Designing a minibinder against a DUF4258 domain-containing protein

The target, a DUF4258 domain-containing protein from Alphaproteobacteria: MTIKKKNWQSGLSPADATDGIRALVRDDEADAHIRVHFKKQLNERELLITDALHVLKHGFVYDQPEQSTQPGFWKYKMQGTSPNSGKRKLEIIIIPDFDQCGYKLITIYWVDGQ

The starting binder, 74 residues long: DDDIDLLRLFVRIILRVYRRNMGRNRRFRRRRRGGGGDSDWDDDYDDDDDDDDDLIQMLIEQLRQFLRQIRRRA

The site centres on a target helix bearing Ile49, Thr50, Leu53, His54 and Lys57, with Leu48 just before it. Nearby lie the acidic Asp28 and Asp31, a strand running through Ile34, and the basic Arg35 and Lys39. The binder meets this surface with its first helix, its fourth helix and an aspartate-rich loop.

All structures and binding changes here are computed, and none is measured. Each step makes substitutions in the incumbent, the best design so far, and is judged against it.

1. The binder's Arg12, in the first helix, forms a salt bridge with the target's Asp28. Its Gln62, in the fourth, rests on target Leu48 and hydrogen-bonds to the backbone of Ile49. With R12M and Q62Y, would the binder hold on more firmly? No, it is predicted to hold far less firmly, and the starting design stays. No reliable binding arrangement emerges. Methionine cannot form the salt bridge and tyrosine may be too bulky for glutamine's place, but either could be responsible.

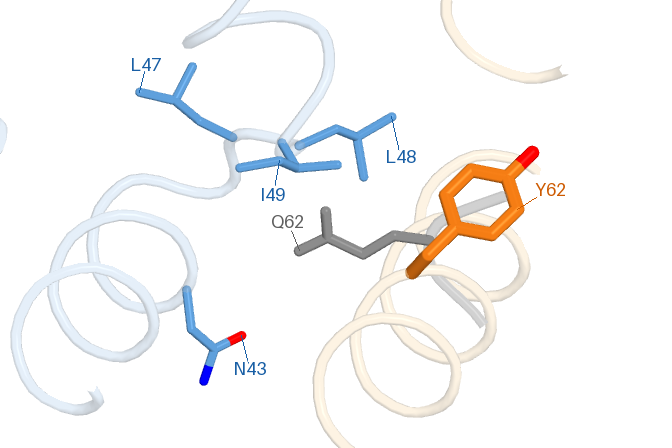
Q62Y near target Asn43, Leu47, Leu48 and Ile49, with the old side chain gray, the new one orange and the target's residues blue. In every panel, a dashed line is a polar contact in that particular model; only those that persist from model to model count as bonds in the text.

2. The binder's Arg16, a turn along from Arg12, lies against the target's Asp31, while Gln62 again bridges target Leu48 and Ile49. What do R16I and Q62S do to recognition of the target? Predicted recognition suffers badly, and both are dropped. The binder's placement becomes uncertain. Isoleucine is a poor partner for an acid, and serine may be too short to reach the target backbone; their effects cannot be separated.

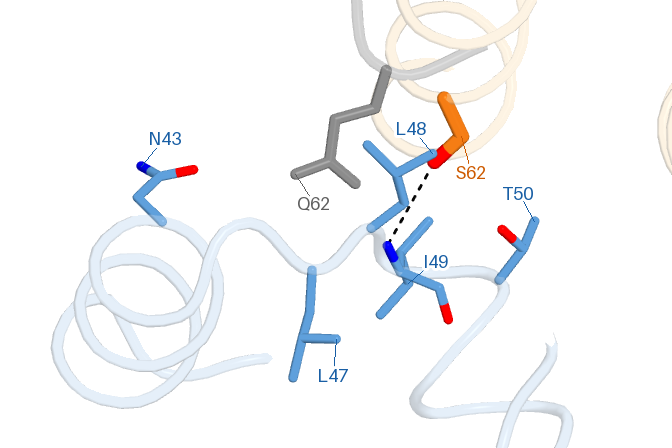
Q62S beside target Asn43, Leu47, Leu48, Ile49 and Thr50.

3. Phe66, in the binder's fourth helix, covers the target's Leu48 and Thr50. How does the F66S variant bind compared with the incumbent? It is predicted to bind much more weakly, with no dependable pose, and is discarded. This substitution stands alone, so the loss belongs to position 66. A small polar serine probably leaves bare the nonpolar surface that the ring buried.

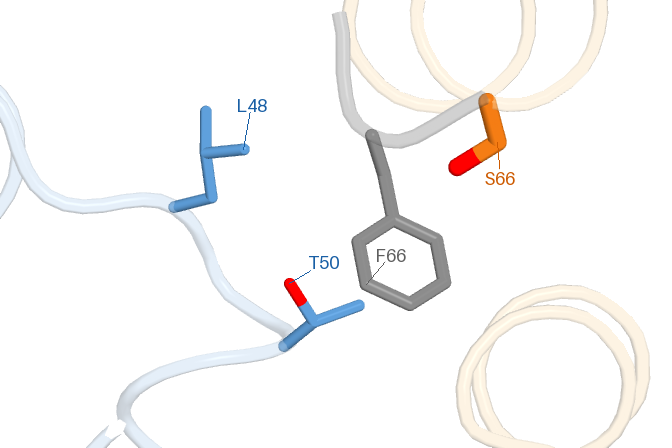
F66S with target Leu48 and Thr50.

4. The binder's loop residue Asp50 sits against the target's His33 and Ile34, and its fourth-helix Gln69 hydrogen-bonds to target Asn84. Does a variant with D50L and Q69M outperform the incumbent? No, it underperforms in the model and is set aside. Leu50 pairs backbone to backbone with target Ile34 and touches Ile34, Val36 and Lys39, while Met69 only grazes Leu48. The binder shifts, gaining other loop contacts but losing the bonds from its Asp2 to target Lys57 and His58. Those losses, with the bond to Asn84, may outweigh the gains.

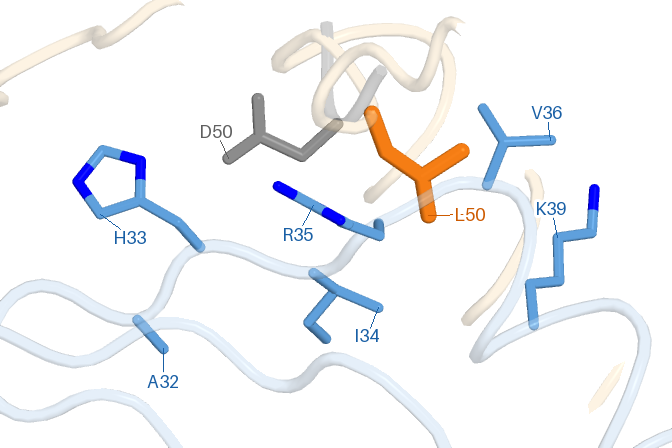
D50L along target Ala32 to Val36, with Lys39.

5. The binder's Asp49, in the loop, just brushes the target's Val36, and its Asp54, in the fourth helix, has no lasting contact. Do D49Y and D54Y hurt binding? Yes, they are predicted to hurt it severely, and neither is kept. No convincing complex forms. The old contacts are too sparse to explain this, though removing two acids near a basic part of the target could contribute.

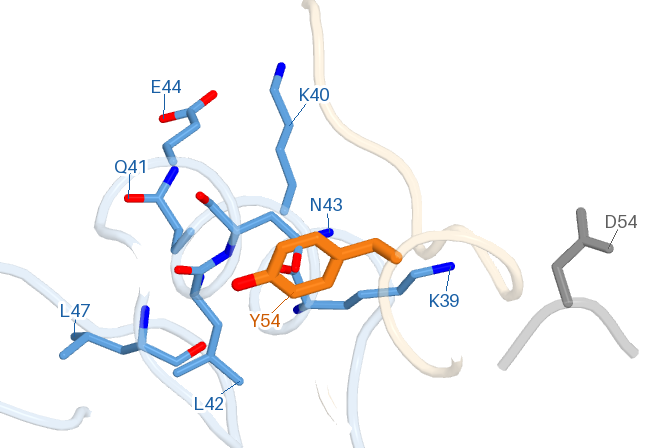
D54Y, overlaid on the earlier design's pose, near target Lys39 to Glu44 and Leu47.

6. The binder's Asp50 still lies against target His33 and Ile34. Following D50L alone, how does the binder compare with the incumbent? It is expected to bind worse, so Asp50 stays. This time the model settles on no trustworthy pose. Leucine is unfavourable in this background even with binder Gln69 intact, so the loss in step 4 need not have come from Q69M.

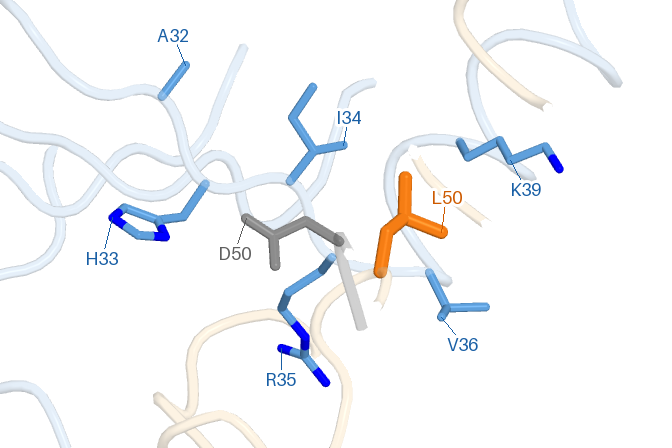
D50L beside target Ala32, His33, Ile34, Arg35, Val36 and Lys39.

7. In the binder's loop, Tyr45 lightly touches the target's Arg35, Thr69 and Lys104, and Asp49 grazes Val36. Would Y45T and D49W give a firmer hold? No, the computed hold is about as firm as before, and the incumbent remains. Thr45 makes no regular contact, while Trp49 spreads over target His33, Ile34, Arg35 and Lys104. A gain may offset a loss, or both may matter little. Evidently position 49 can accommodate a large ring, at least alongside Thr45.

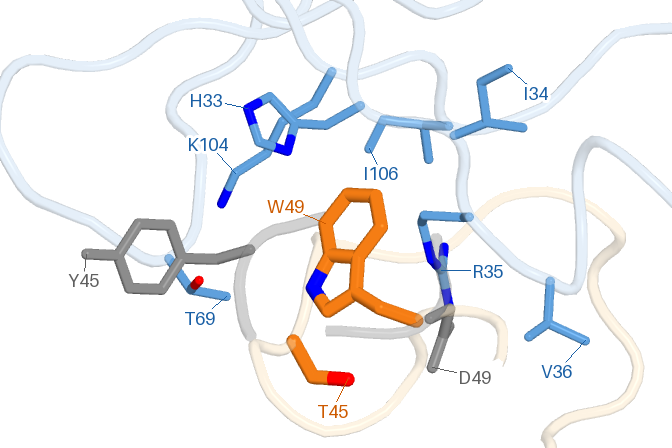
D49W and Y45T with target His33 to Val36, Thr69, Lys104 and Ile106.

8. Leu9, in the binder's first helix, nestles against the target's Val25 and Lys57. How does L9M affect recognition? Predicted recognition improves, and this variant becomes the incumbent. Met9 keeps target Val25 and now reaches Leu53, while binder Asp5 gains a salt bridge to target Arg26 and leans on Lys57. The longer, unbranched methionine probably fits the space between Val25 and Leu53 better than leucine does.

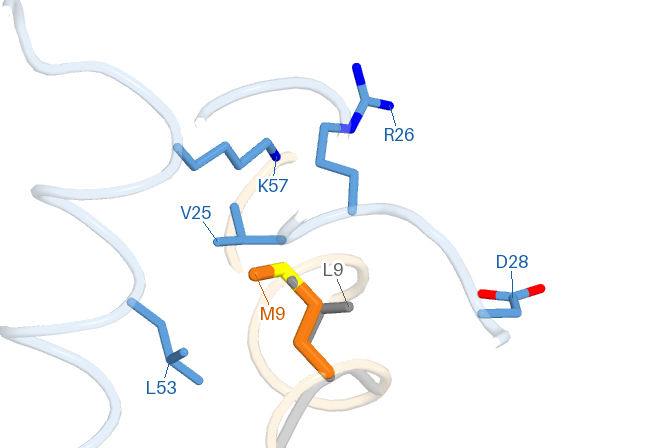
L9M among target Val25, Arg26, Asp28, Leu53 and Lys57.

9. The binder's Asp49 now has no persistent contact, while its Gln62 still touches target Leu48 and bonds to the Ile49 backbone. How tightly does the variant with D49Y and Q62V bind? It is modelled as far weaker than the incumbent, lacks a reliable pose and is dropped. Valine cannot make a side-chain hydrogen bond and suits helices poorly. D49Y also featured in the loss at step 5, however, so the cause remains open.

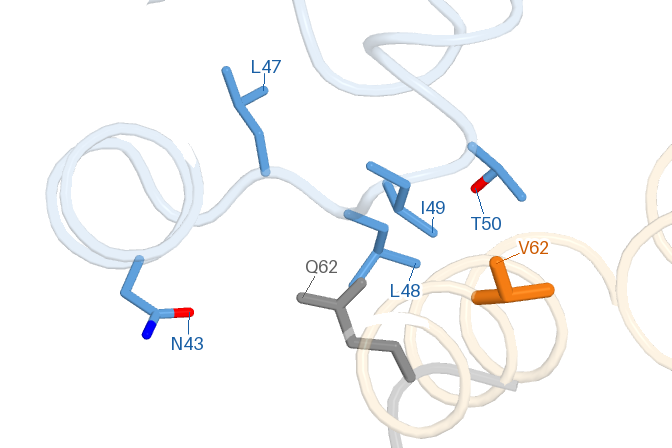
Q62V, overlaid on the earlier design's pose, near target Asn43 and Leu47 to Thr50.

10. At one end of the binder's first helix, Asp2 forms a salt bridge with the target's Lys57 and a hydrogen bond with His58. At the other, Arg20 pairs with target Asp31, bonds to the Ala32 backbone and rests on His33. Do D2N and R20G outperform the incumbent? No, the variant is predicted to underperform by a wide margin and is rejected. It finds no well-defined placement. Each end of the helix loses a charge, plausibly releasing two anchors at once.

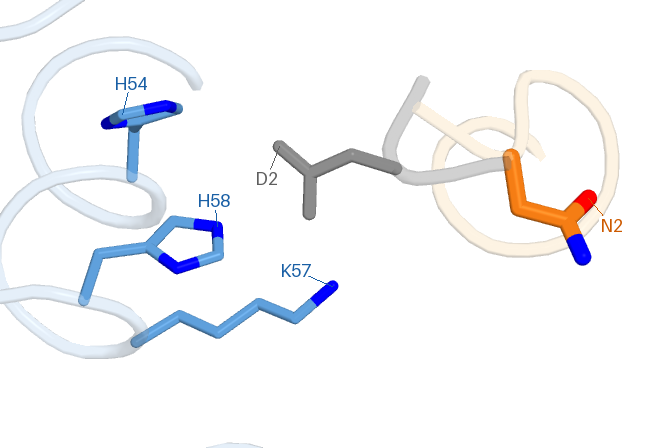
D2N, overlaid on the earlier design's pose, with target His54, Lys57 and His58.

11. The binder's Asp2 and Arg20 still hold their salt bridges to target Lys57 and Asp31. Do D2Y and R20Q hurt binding? Yes, the predicted damage is large, with no credible pose, and the incumbent stands. Tyrosine and glutamine can both hydrogen-bond, but neither is charged. Together with step 10, this suggests that charge matters at one or both positions.

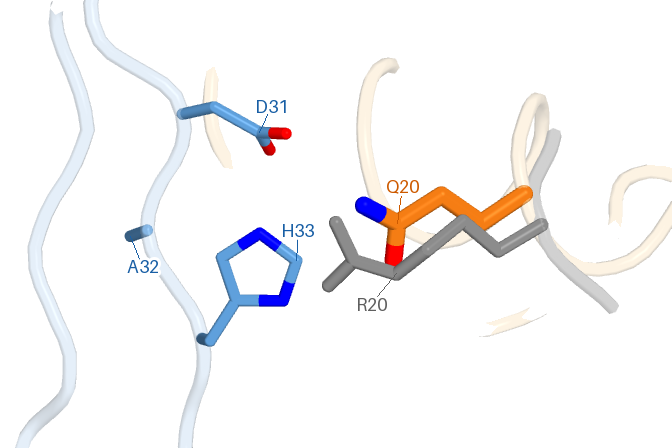
R20Q, overlaid on the earlier design's pose, with target Asp31, Ala32 and His33.

12. In the binder's fourth helix, Leu55 skims the target's Lys39 and Met58 presses against it. After L55Q and M58F, how does the binder compare? It is predicted to bind better, and both substitutions are carried forward. Phe58 contacts target Ile49 as well as Lys39, binder Gln62 now also rests on Ile49, and Gln55 only brushes Ile34 and Lys39. Fuller burial of Ile49 by the ring is a plausible reason, although neither substitution is tested alone.

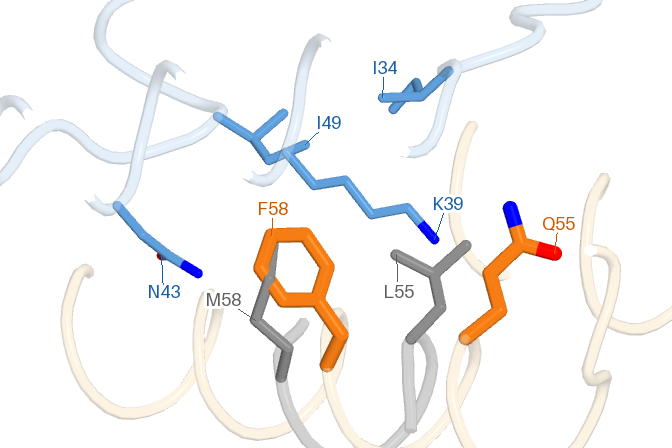
M58F and L55Q with target Ile34, Lys39, Asn43 and Ile49.

13. The binder's Phe10, in the first helix, lies on the target's Ile49 and Thr50, whereas its Arg27, in the second, has no regular partner. Would F10L and R27L make the hold firmer? Yes, the predicted hold is firmer, and both join the incumbent. Leu10 touches the same target residues as the ring did, and Leu27 makes no lasting contact, so the contacts do not explain the gain. Leucine might simply fit more easily now that binder Phe58 shares this region.

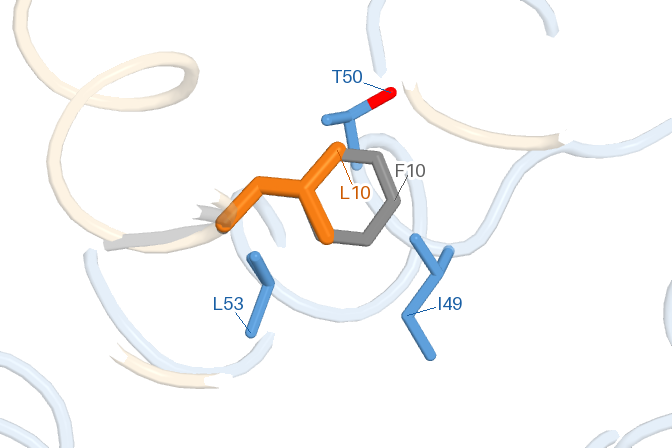
F10L against target Ile49, Thr50 and Leu53.

14. The binder's Arg20 engages target Asp31, Ala32 and His33, and its Phe58 lies along target Lys39. What is the effect of R20S and F58D on recognition? It suffers in the prediction, and neither is retained. Ser20 falls out of contact, Asp58 hardly reaches Lys39, and the binder shifts. An acid near a lysine looks attractive, but the ring probably works by covering the lysine's hydrocarbon stem. The loss of Arg20 could equally account for the result.

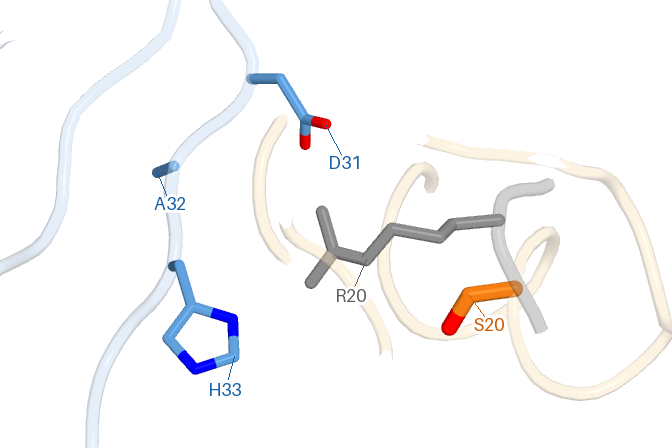
R20S near target Asp31, Ala32 and His33.

15. Leu6, in the binder's first helix, sits on the target's Leu53 and His54, and its loop residue Asp48 grazes target Val36. How does the variant with L6W and D48E bind? It is expected to bind more weakly than the incumbent and is discarded. Trp6 extends to target Lys57 and His58, while Glu48 remains marginal. The binder moves, and its Asp2 loses its bonds to target His54, Lys57 and His58, with binder Asp1 partly taking over. The bulky ring may be displacing a useful polar anchor.

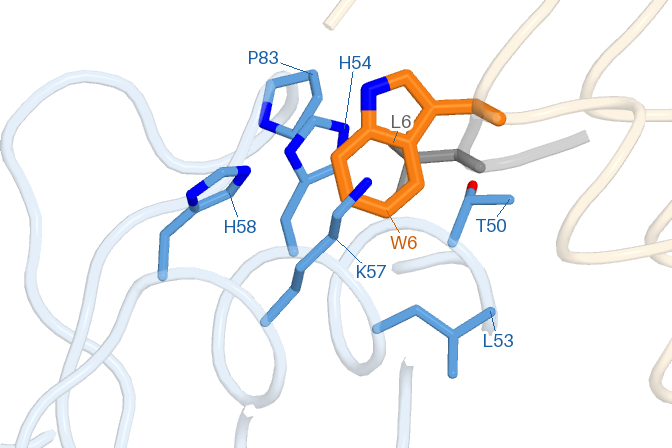
L6W with target Thr50, Leu53, His54, Lys57, His58 and Pro83.

16. The binder's Asp50 by now has no stable contact, while its Gln62 touches target Leu48 and Ile49 and bonds to the Ile49 backbone. Does a variant with D50L and Q62N outperform the incumbent? Yes, it does in the model, and it becomes the new incumbent. Asn62 preserves glutamine's contacts with a shorter amide. Leu50 pairs with the backbone of target Ile34 and lies against Ile34, Val36 and Lys39. Binder Arg16 trades a salt bridge with target Glu29 for one with Asp31, binder Arg19 takes up Glu29, and the backbone of binder Tyr45 bonds to target Arg35. Since D50L lost in steps 4 and 6, its value may depend on Asn62 or the substitutions adopted since, or Q62N may supply the gain.

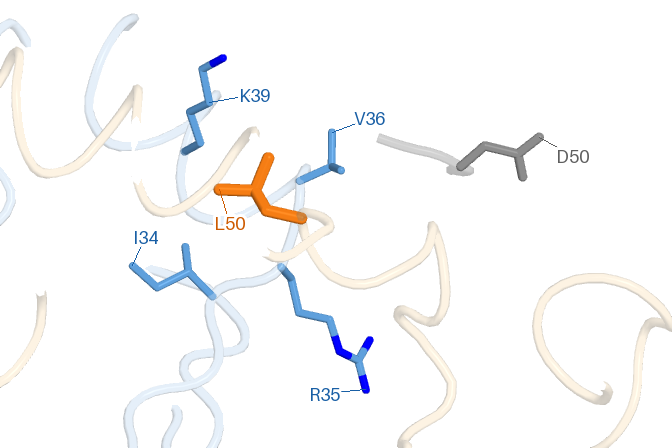
D50L with target Ile34, Arg35, Val36 and Lys39, the old binder overlaid on the new pose.

17. The binder's Asp2 hydrogen-bonds to target His54 and His58 and pairs with Lys57, while its loop residue Arg29 has no consistent contact. Do D2E and R29P hurt binding? No, predicted binding is essentially unchanged, and the incumbent is kept. Glu2 retains the Lys57 salt bridge and His58 bond, and Pro29 skims target Gln70. Binder Leu27 gains contacts around target His33, but binder Asp49 loses its salt bridge to target Arg35. Either acid appears to serve at position 2.

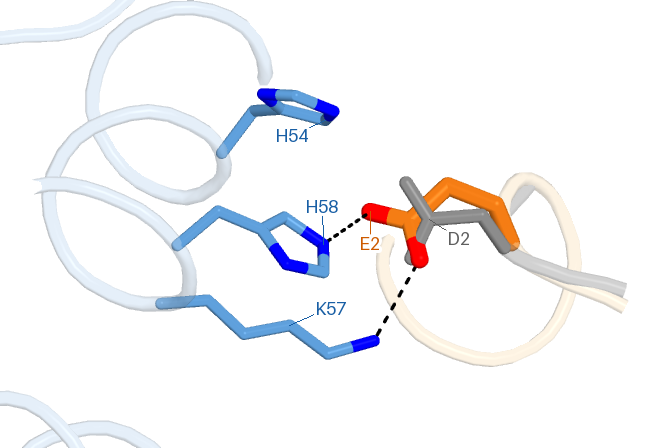
D2E with target His54, Lys57 and His58.

18. The binder's Gly23, in a loop, and Asn25, in the second helix, have no sustained contact with the target. Following G23E and N25R, how does the binder compare with the incumbent? It is predicted to bind comparably, and the substitutions are not adopted. Neither new side chain engages the target, which probably explains why the added charges matter so little.

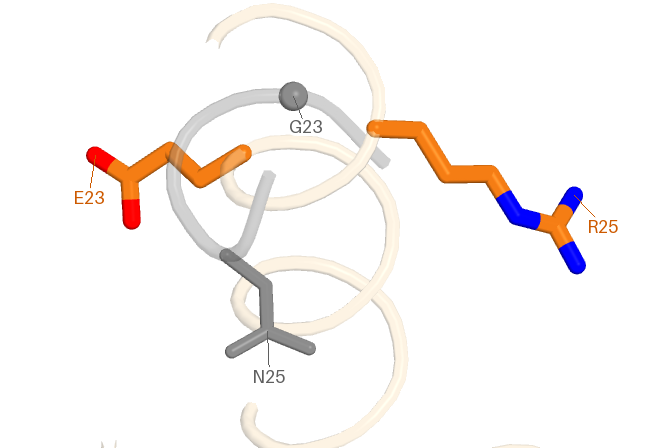
G23E and N25R, with no target residue close enough to be drawn.

The best design overall comes from step 16 and carries L9M, F10L, R27L, D50L, L55Q, M58F and Q62N. It is predicted to bind far better than the starting binder, with a confidently modelled interface.

Its sequence: DDDIDLLRMLVRIILRVYRRNMGRNRLFRRRRRGGGGDSDWDDDYDDDDLDDDDQIQFLIENLRQFLRQIRRRA

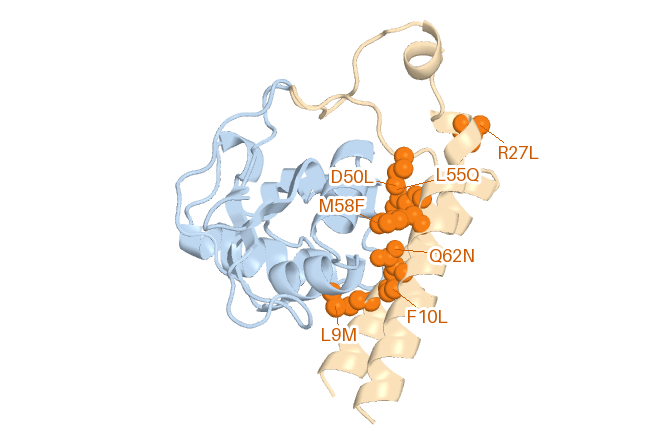
The whole final complex, with the target pale blue, the binder pale orange and the side chains that differ from the start as orange spheres.

What does this target want from a binder? The predictions favor nonpolar side chains of suitable size over its Val25, Leu48, Ile49, Thr50 and Leu53, supplied by binder Leu6, Met9, Leu10, Ile13, Leu59 and Phe66, with Phe58 along target Lys39. The evidence is clearest for methionine at 9 and for phenylalanine over serine at 66, since those were tested singly. At binder position 62, a glutamine or asparagine amide reaches the backbone of target Ile49.

Around this core, the predictions favor matched charges: an acid at binder position 2 facing target Lys57 and His58, and arginines at 12, 16 and 20 facing target Asp28 and Asp31. In the final model the binder's loop adds backbone pairing with target Ile34 and Val36, acids near Arg35 and Lys104, and its Trp41 against His33 and Ile95. Leucine at 50 is favored only in the later background, alongside Asn62.

The predictions argue against serine at 66 and, less surely because these substitutions came in pairs, against neutralising the first helix's charged anchors, removing the amide at 62, or placing tryptophan at 6, tyrosine at 49 or aspartate at 58.